User: The target is a DUF192 domain-containing protein from Aeromicrobium. What chemical problem does its site pose?

Target: MTRLIVDGRDVAPVEIADTARSRRRGLLGRDGIDGALWLRPCRHVHGLRMRFDLDIAHVTRSGHVIAVDVLRRNRLGSFQRGTASIIEAERGAFEQWGLVAGSHVAAEPAS

Starting nanobody: QVQLQESGGGLVQAGGSLRLSCAASGNISNLYRVGWYRQAPGKEREFVAAIDRDGDTNYADSVKGRFTISRDNAKNTVYLQMNSLKPEDTAVYYCASGGGAYWGQGTQVTVSS

Modelled complex:
């Protein structure tokens, strides 16, 4: 099981979406997610046909969080210069994990 | 930190009703989203319903029209009203925060035919 690491802290499980199909599907058809979905590579996302609102984080290739935002269902996400991947979670999750702009994030196997 | 405790489970005949309660030890308004999940023997845990701080709800298709989730921040409690119960609703029901940070111990619901 892969874990989301925020500033060196293990905060949640994370699913990696690293195929074209998994990135296109995202969280469509789901009523929520335990932890996060990390889409990589990915430069933008939308909330169209989503069943819940999202927290999203724009992440550089080195794991630096450039920006965080709320993506409401049926809205388009904004573009952020420098984005290499995007982390999605249920709205409100980033606050509980301390994930903010300026954080460093990684995905690590559970030990 | 928040502790969640479910109550209100029990044995009920098909067509009957139960109301589950999820009480929080901390201030439940600090949790943006709270949901109910269930797990029957030999099956994977599945989503049932969730409510966010703004009052927006979502439901699994299998329970739409029969179950209603509600949130009472003054009583520090989330409720699941379950009507028109069916034997396939038999499971342990868990209350959980969004993002998976906090889970209750579960309450058994058994629906007899």
């Amino acid at each position: 099981m892969t874990r989301l690491i925020v500033d060196g802290r293990d905060v949640a499980p994370v699913e990696i979406a690293d195929t074209a199909r998994s990135r296109r599907r995202g969280l469509l058809g789901r009523d929520g997610i335990d932890g996060a979905l990390w889409l990589r590579p990915c430069r933008h996302v939308h909330g169209l046909r989503m069943r819940f609102d999202l927290d999203i984080a724009h992440v550089t290739r080195s794991g630096h969080v450039i920006a965080v935002d709320v993506l409401r269902r049926n809205r388009l996400g904004s573009f952020q210069r420098g984005t290499a991947s995007i982390i999605e979670a249920e709205r409100g999750a980033f606050e509980q994990w301390g994930l903010v702009a300026g954080s460093h994030v990684a995905a690590e196997p559970a030990s | 930190q928040v502790q969640l405790q479910e109550s209100g489970g029990g044995l009920v005949q098909a067509g009957g009703s139960l109301r589950l309660s999820c009480a929080a030890s901390g201030n439940i308004s600090n949790l943006y989203r709270v949901g109910w999940y269930r797990q029957a023997p030999g099956k994977e845990r599945e989503f049932v319903a969730a409510i966010d701080r703004d009052g927006d709800t979502n439901y699994a298709d299998s329970v739409k029209g029969r179950f209603t989730i509600s949130r009472d921040n003054a009583k520090n409690t989330v409720y699941l009203q379950m009507n028109s119960l069916k034997p396939e609703d038999t499971a342990v029901y868990y209350c959980a925060s969004g993002g998976g940070a906090y889970w209750g111990q579960g309450t058994q619901v058994t629906v007899s035919s």

Reply: The site mixes acidic and basic side chains with a few hydrophobic ones, mostly on loops and a helix, so a binder must satisfy both charges while finding somewhere to pack. All structures and binding effects here are computed, not measured. Numbering is sequential along each chain, and swaps are always in the nanobody.

User: Trial 1 is R33->F/G99->R. In CDR1, R33 salt-bridges the target's E90, packs against F52 and hydrogen-bonds to D31's backbone. In CDR3, G99 makes a backbone hydrogen bond with target G35.

Reply: The pair is inferior by the score, with no reliable pose. Phenylalanine cannot replace arginine's polar bonds, and R99 may crowd the backbone contact.

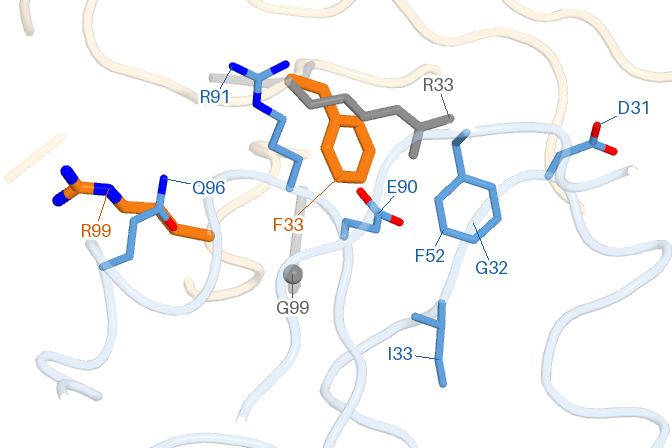
R33->F/G99->R overlaid on the earlier pose near target D31, F52 and E90, with old side chains gray, new ones orange and target residues blue. In every panel, a dashed line is a polar contact in that particular model; the discussion ignores those that don't recur across predictions.

User: Trial 2 is G100->M/A101->K in CDR3, where the old residues graze the target's D34 and Q96, respectively.

Reply: This is a predicted gain and becomes the best design so far. M100 packs against target I33 and D34, while K101 only brushes Q96 and W97. The binder's G99 backbone gains a hydrogen bond to E90, though its D56 loses a salt bridge to R73. Methionine's added packing plausibly helps.

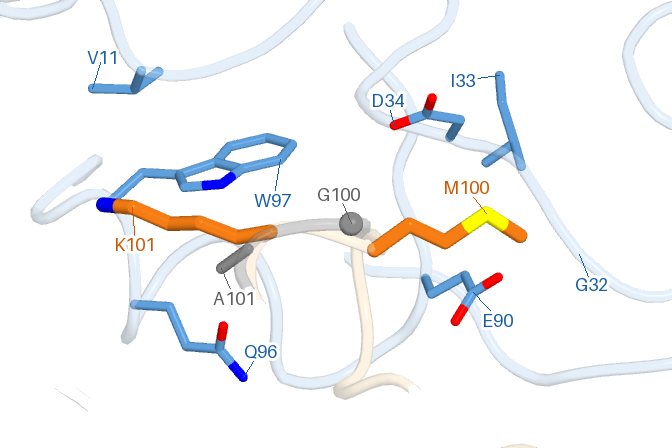
G100->M/A101->K beside target I33, D34, Q96 and W97.

User: Trial 3 is Y59->W/G98->A. Y59 in CDR2 skims target D31, and G98 in CDR3 skims E90 and Q96.

Reply: It comes out far ahead in the prediction, and both swaps stay. W59 remains peripheral, but A98 packs against target E90, G92 and A93. The binder's G99 now bonds to W97 instead of E90, and M100 trades D34 for Q96. Alanine's methyl may fill a small hollow, though neither swap is isolated.

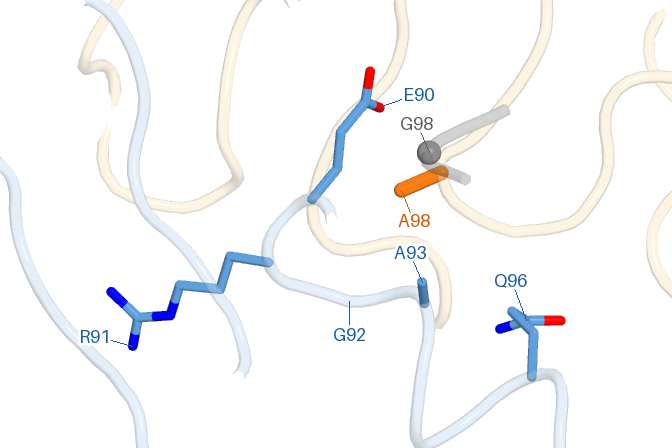
G98->A beside target E90, G92 and A93.

User: Trial 4 is A98->I/G99->M, changing that methyl and the glycine whose backbone bonds to target W97.

Reply: The result is a large predicted loss, without a dependable pose. The loop probably lies too close to the target for this much bulk.

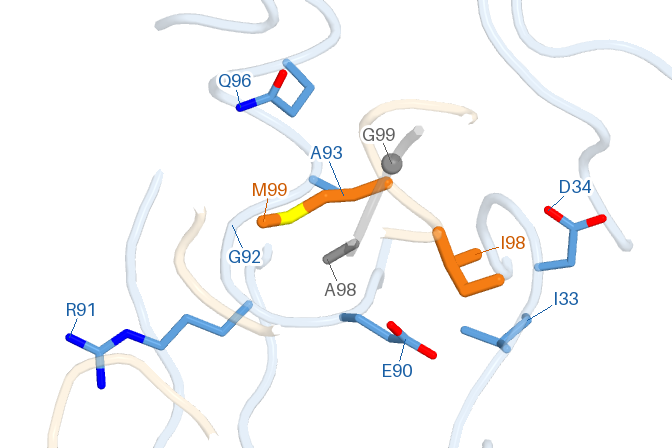
A98->I/G99->M overlaid on the earlier pose near target E90, G92 and A93.

User: Trial 5 is R33->F/G99->F, replacing the partners of target E90 and W97.

Reply: It is far inferior by the score, and no convincing pose emerges. Two rings apparently cannot make up for arginine's charge and glycine's compactness, though either swap could be responsible.

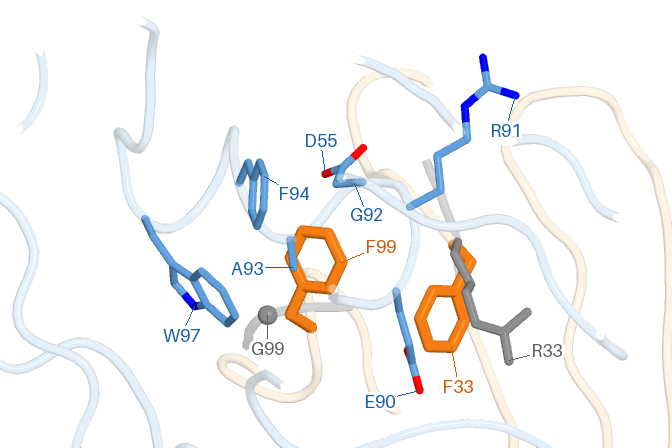
R33->F/G99->F overlaid on the earlier pose near target E90 and W97.

User: Trial 6 is N30->S/R33->Y in CDR1. N30 lightly contacts target E95 and Q96, while R33 bonds to E90 and D31.

Reply: This is predicted to be very harmful, and the placement becomes uncertain. Tyrosine can hydrogen-bond but has no positive charge for E90, a likelier cause than losing N30's faint contacts.

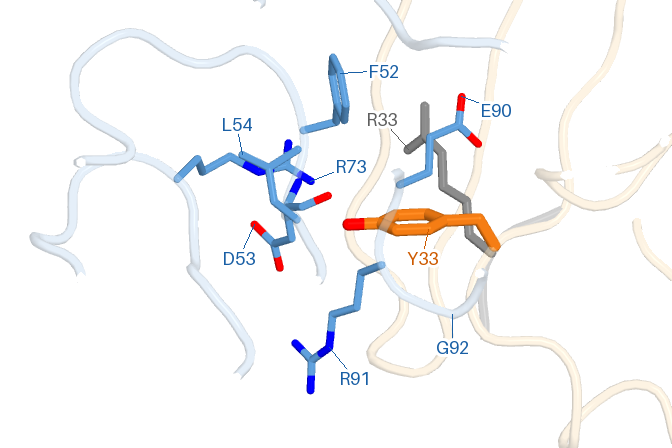
R33->Y overlaid on the earlier pose near target F52 and E90.

User: Trial 7 is L31->I/Y32->D, also in CDR1. L31 grazes target Q96, and Y32 packs on and hydrogen-bonds to R91.

Reply: It falls far behind in the prediction, with no trustworthy pose. Aspartate complements arginine's charge, but may be too short and lacks a ring to lie against it.

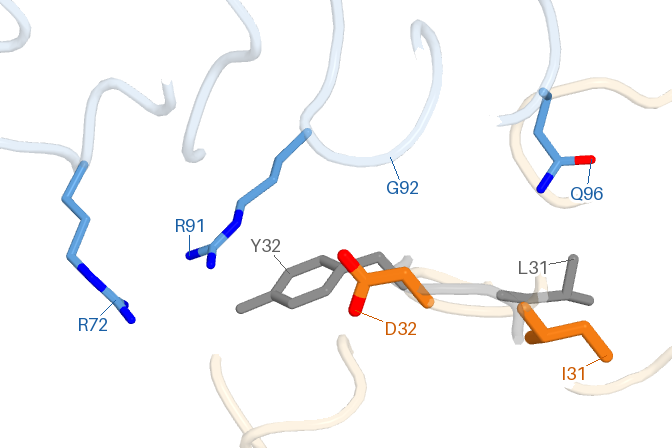
L31->I/Y32->D overlaid on the earlier pose near target R91 and Q96.

User: Trial 8 is Y32->A/A98->I, changing the ring on target R91 and the methyl against E90, G92 and A93.

Reply: A large predicted loss follows, and the pose is unresolved. One swap removes packing surface while the other may overfill a tight spot.

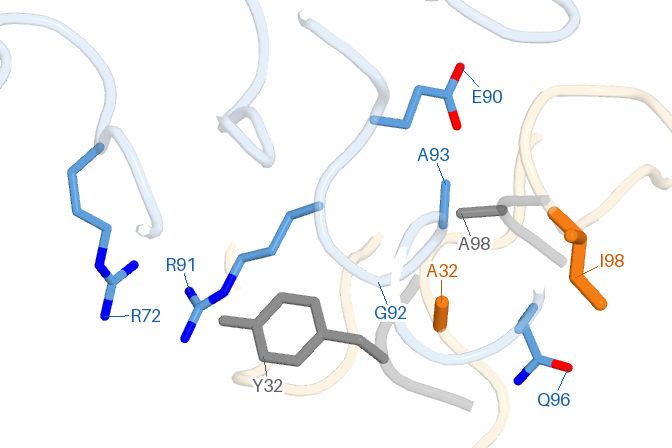
Y32->A/A98->I near target R91, G92 and A93.

User: Trial 9 is D54->K/A98->M. In CDR2, D54 salt-bridges target R72 and sits near the like-charged D53. A98 packs against E90, G92 and A93.

Reply: It is much inferior by the score and yields no credible pose. Lysine could repel R72, and methionine, although flexible, may still be too large.

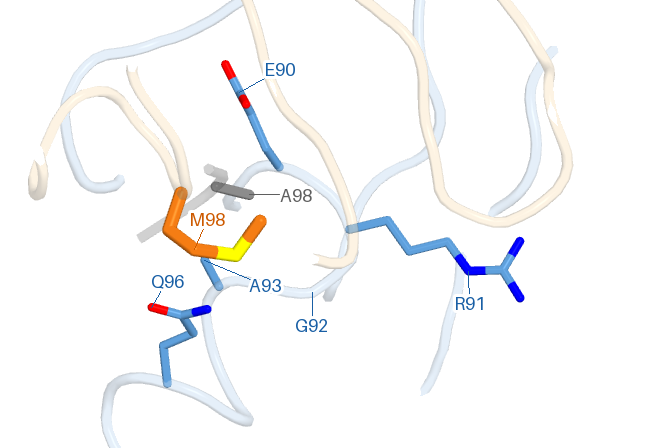
A98->M near target E90, G92 and A93.

User: Trial 10 is D52->K/D56->I in CDR2. Both aspartates lie near target D53, and the binder's D52 salt-bridges R73.

Reply: The pair is predicted to be very harmful, leaving no settled pose. Pairing with the target's arginines seems to matter more than relieving repulsion from its D53.

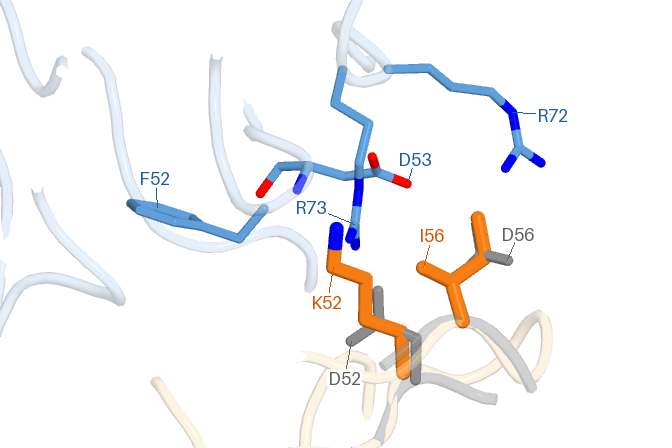
D52->K/D56->I overlaid on the earlier pose near target D53, R72 and R73.

User: Trial 11 is L31->I/R33->G. L31 brushes target Q96, while R33 engages D31, F52 and E90.

Reply: It comes out behind in the prediction. The nanobody sits differently, with I31 against target D34 and G33 making no lasting contact. That suggests arginine helps set the orientation.

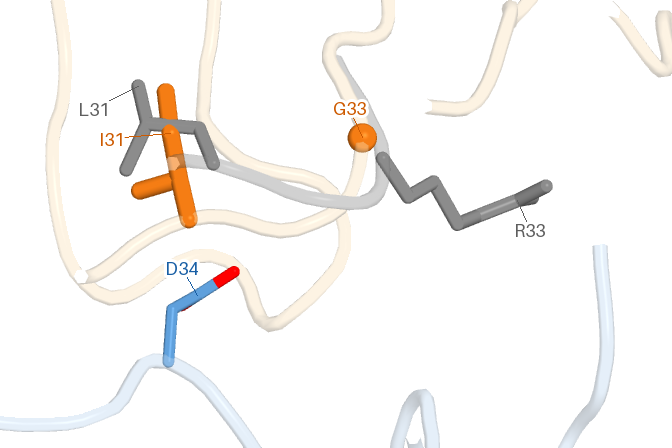
L31->I/R33->G near target D34, with the old binder overlaid on the new pose.

User: Trial 12 is N30->K/R53->L. N30 skims target E95 and Q96, and the binder's R53 in CDR2 has no consistent partner.

Reply: It is superior by the score and becomes the best design so far. K30 still only skims those residues, L53 has no partner, and the binder's D56 gains a salt bridge to target R72. The contacts explain little, though removing a positive charge near the target's arginines might help.

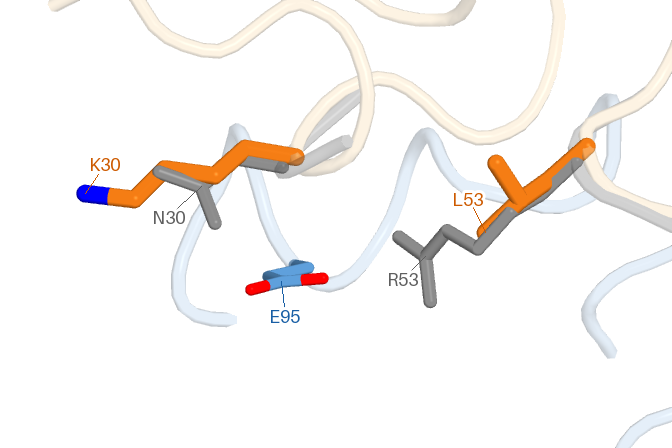
N30->K/R53->L with target E95.

User: Trial 13 is Y32->F/D56->G. Y32 bonds to and packs on target R91, and D56 now pairs with R72.

Reply: This is a predicted loss. F32 packs on target G92 instead, and G56 merely grazes R73. The binder's D54 gains a salt bridge to R91, and its S97 and A98 bond to Q96, but G99 loses W97. Tyrosine's hydroxyl may be what holds the ring against R91.

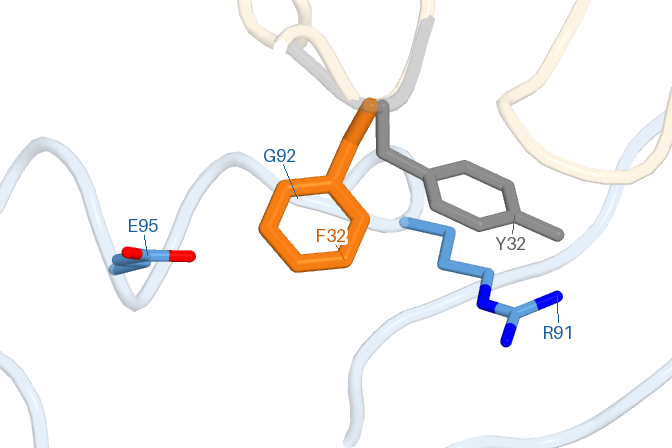
Y32->F near target R91 and G92.

User: Trial 14 is L31->I/D56->S, changing a faint contact with target Q96 and the salt bridge to R72.

Reply: It is predicted to be harmless but no better, so neither swap is kept. I31 has no steady partner, S56 brushes target R73, and the binder's D54 also loses R72. Those bridges look dispensable, and the tolerance of I31 points to positions 32 and 33 in trials 7 and 11.

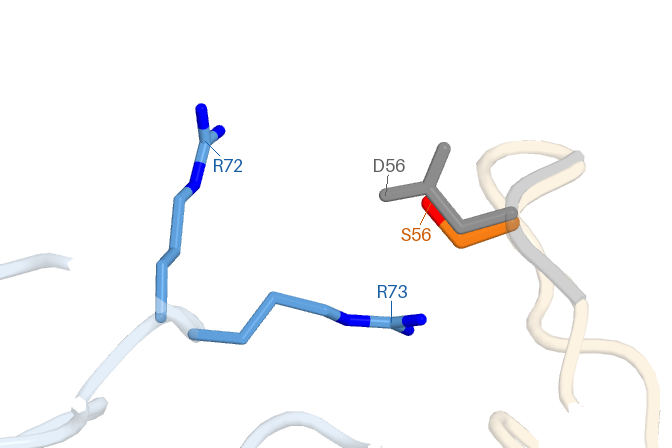
D56->S near target R72 and R73.

User: Trial 15 is K30->L/G99->Y. K30 lightly touches target E95 and Q96, and G99's backbone bonds to W97.

Reply: It lands far behind in the prediction, with no reliable pose. Crowding at position 99 would fit the earlier trials, though the lost lysine could contribute.

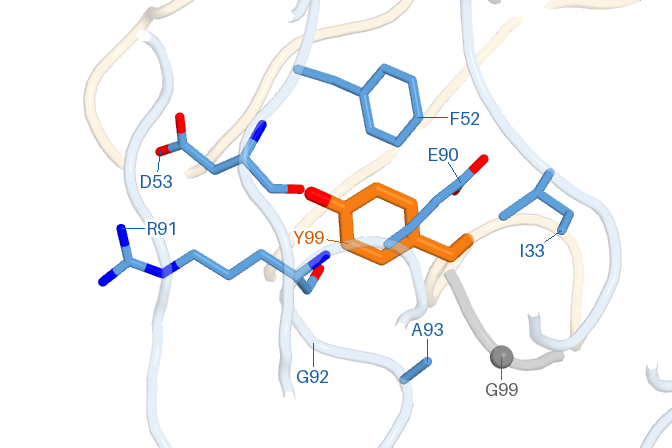
G99->Y overlaid on the earlier pose near target E90, G92 and A93.

User: Trial 16 is G99->L/K101->E. G99 bonds to target W97, and K101 by now packs on D34 and salt-bridges E90.

Reply: The predicted loss is large, and the pose is uncertain. Glutamate would face two acidic residues, while leucine adds bulk to a close backbone contact.

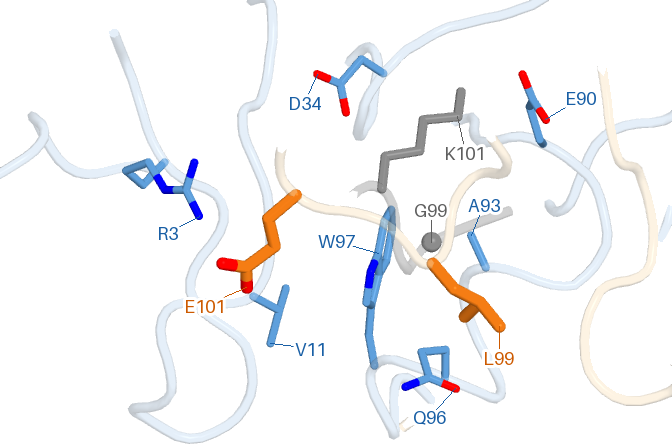
G99->L/K101->E near target D34, E90 and W97.

User: Which design is best overall, and what does this target want?

Reply: The design from trial 12 is far superior to the start by the score, with a confidently predicted interface. It carries N30->K/R53->L/Y59->W/G98->A/G100->M/A101->K.

Final nanobody: QVQLQESGGGLVQAGGSLRLSCAASGNISKLYRVGWYRQAPGKEREFVAAIDLDGDTNWADSVKGRFTISRDNAKNTVYLQMNSLKPEDTAVYYCASAGMKYWGQGTQVTVSS

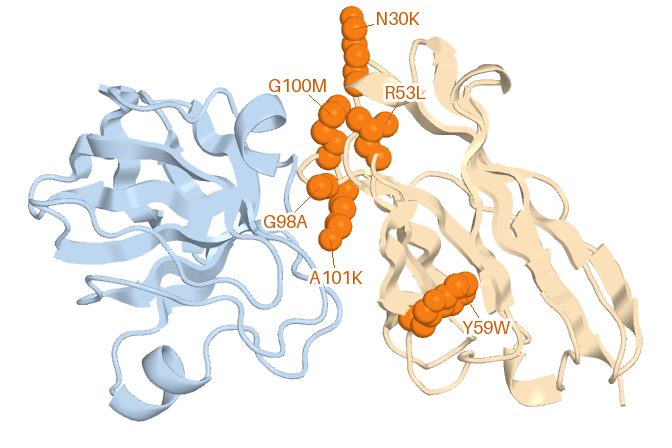
The final complex, with the target pale blue, the binder pale orange and the changed side chains as orange spheres.

The predictions favor positive side chains around the target's E90, supplied by the binder's R33 and K101, and a tyrosine at 32 against target R91. In CDR3 they favor a small alanine at 98 against target G92 and A93, glycine at 99 with its backbone bonded to W97, and methionine at 100 packing on Q96. Acidic CDR2 residues suit the target's arginines, especially binder D52 facing R73, while the bridges to R72 appear optional. The binder's F47 and N58 hold target D31 but were never varied.

They disfavor replacing R33 or Y32, adding bulk at 98 or 99, and reversing the charges at 52, 54 or 101. Because every swap came with a partner, these preferences for individual positions remain inferences.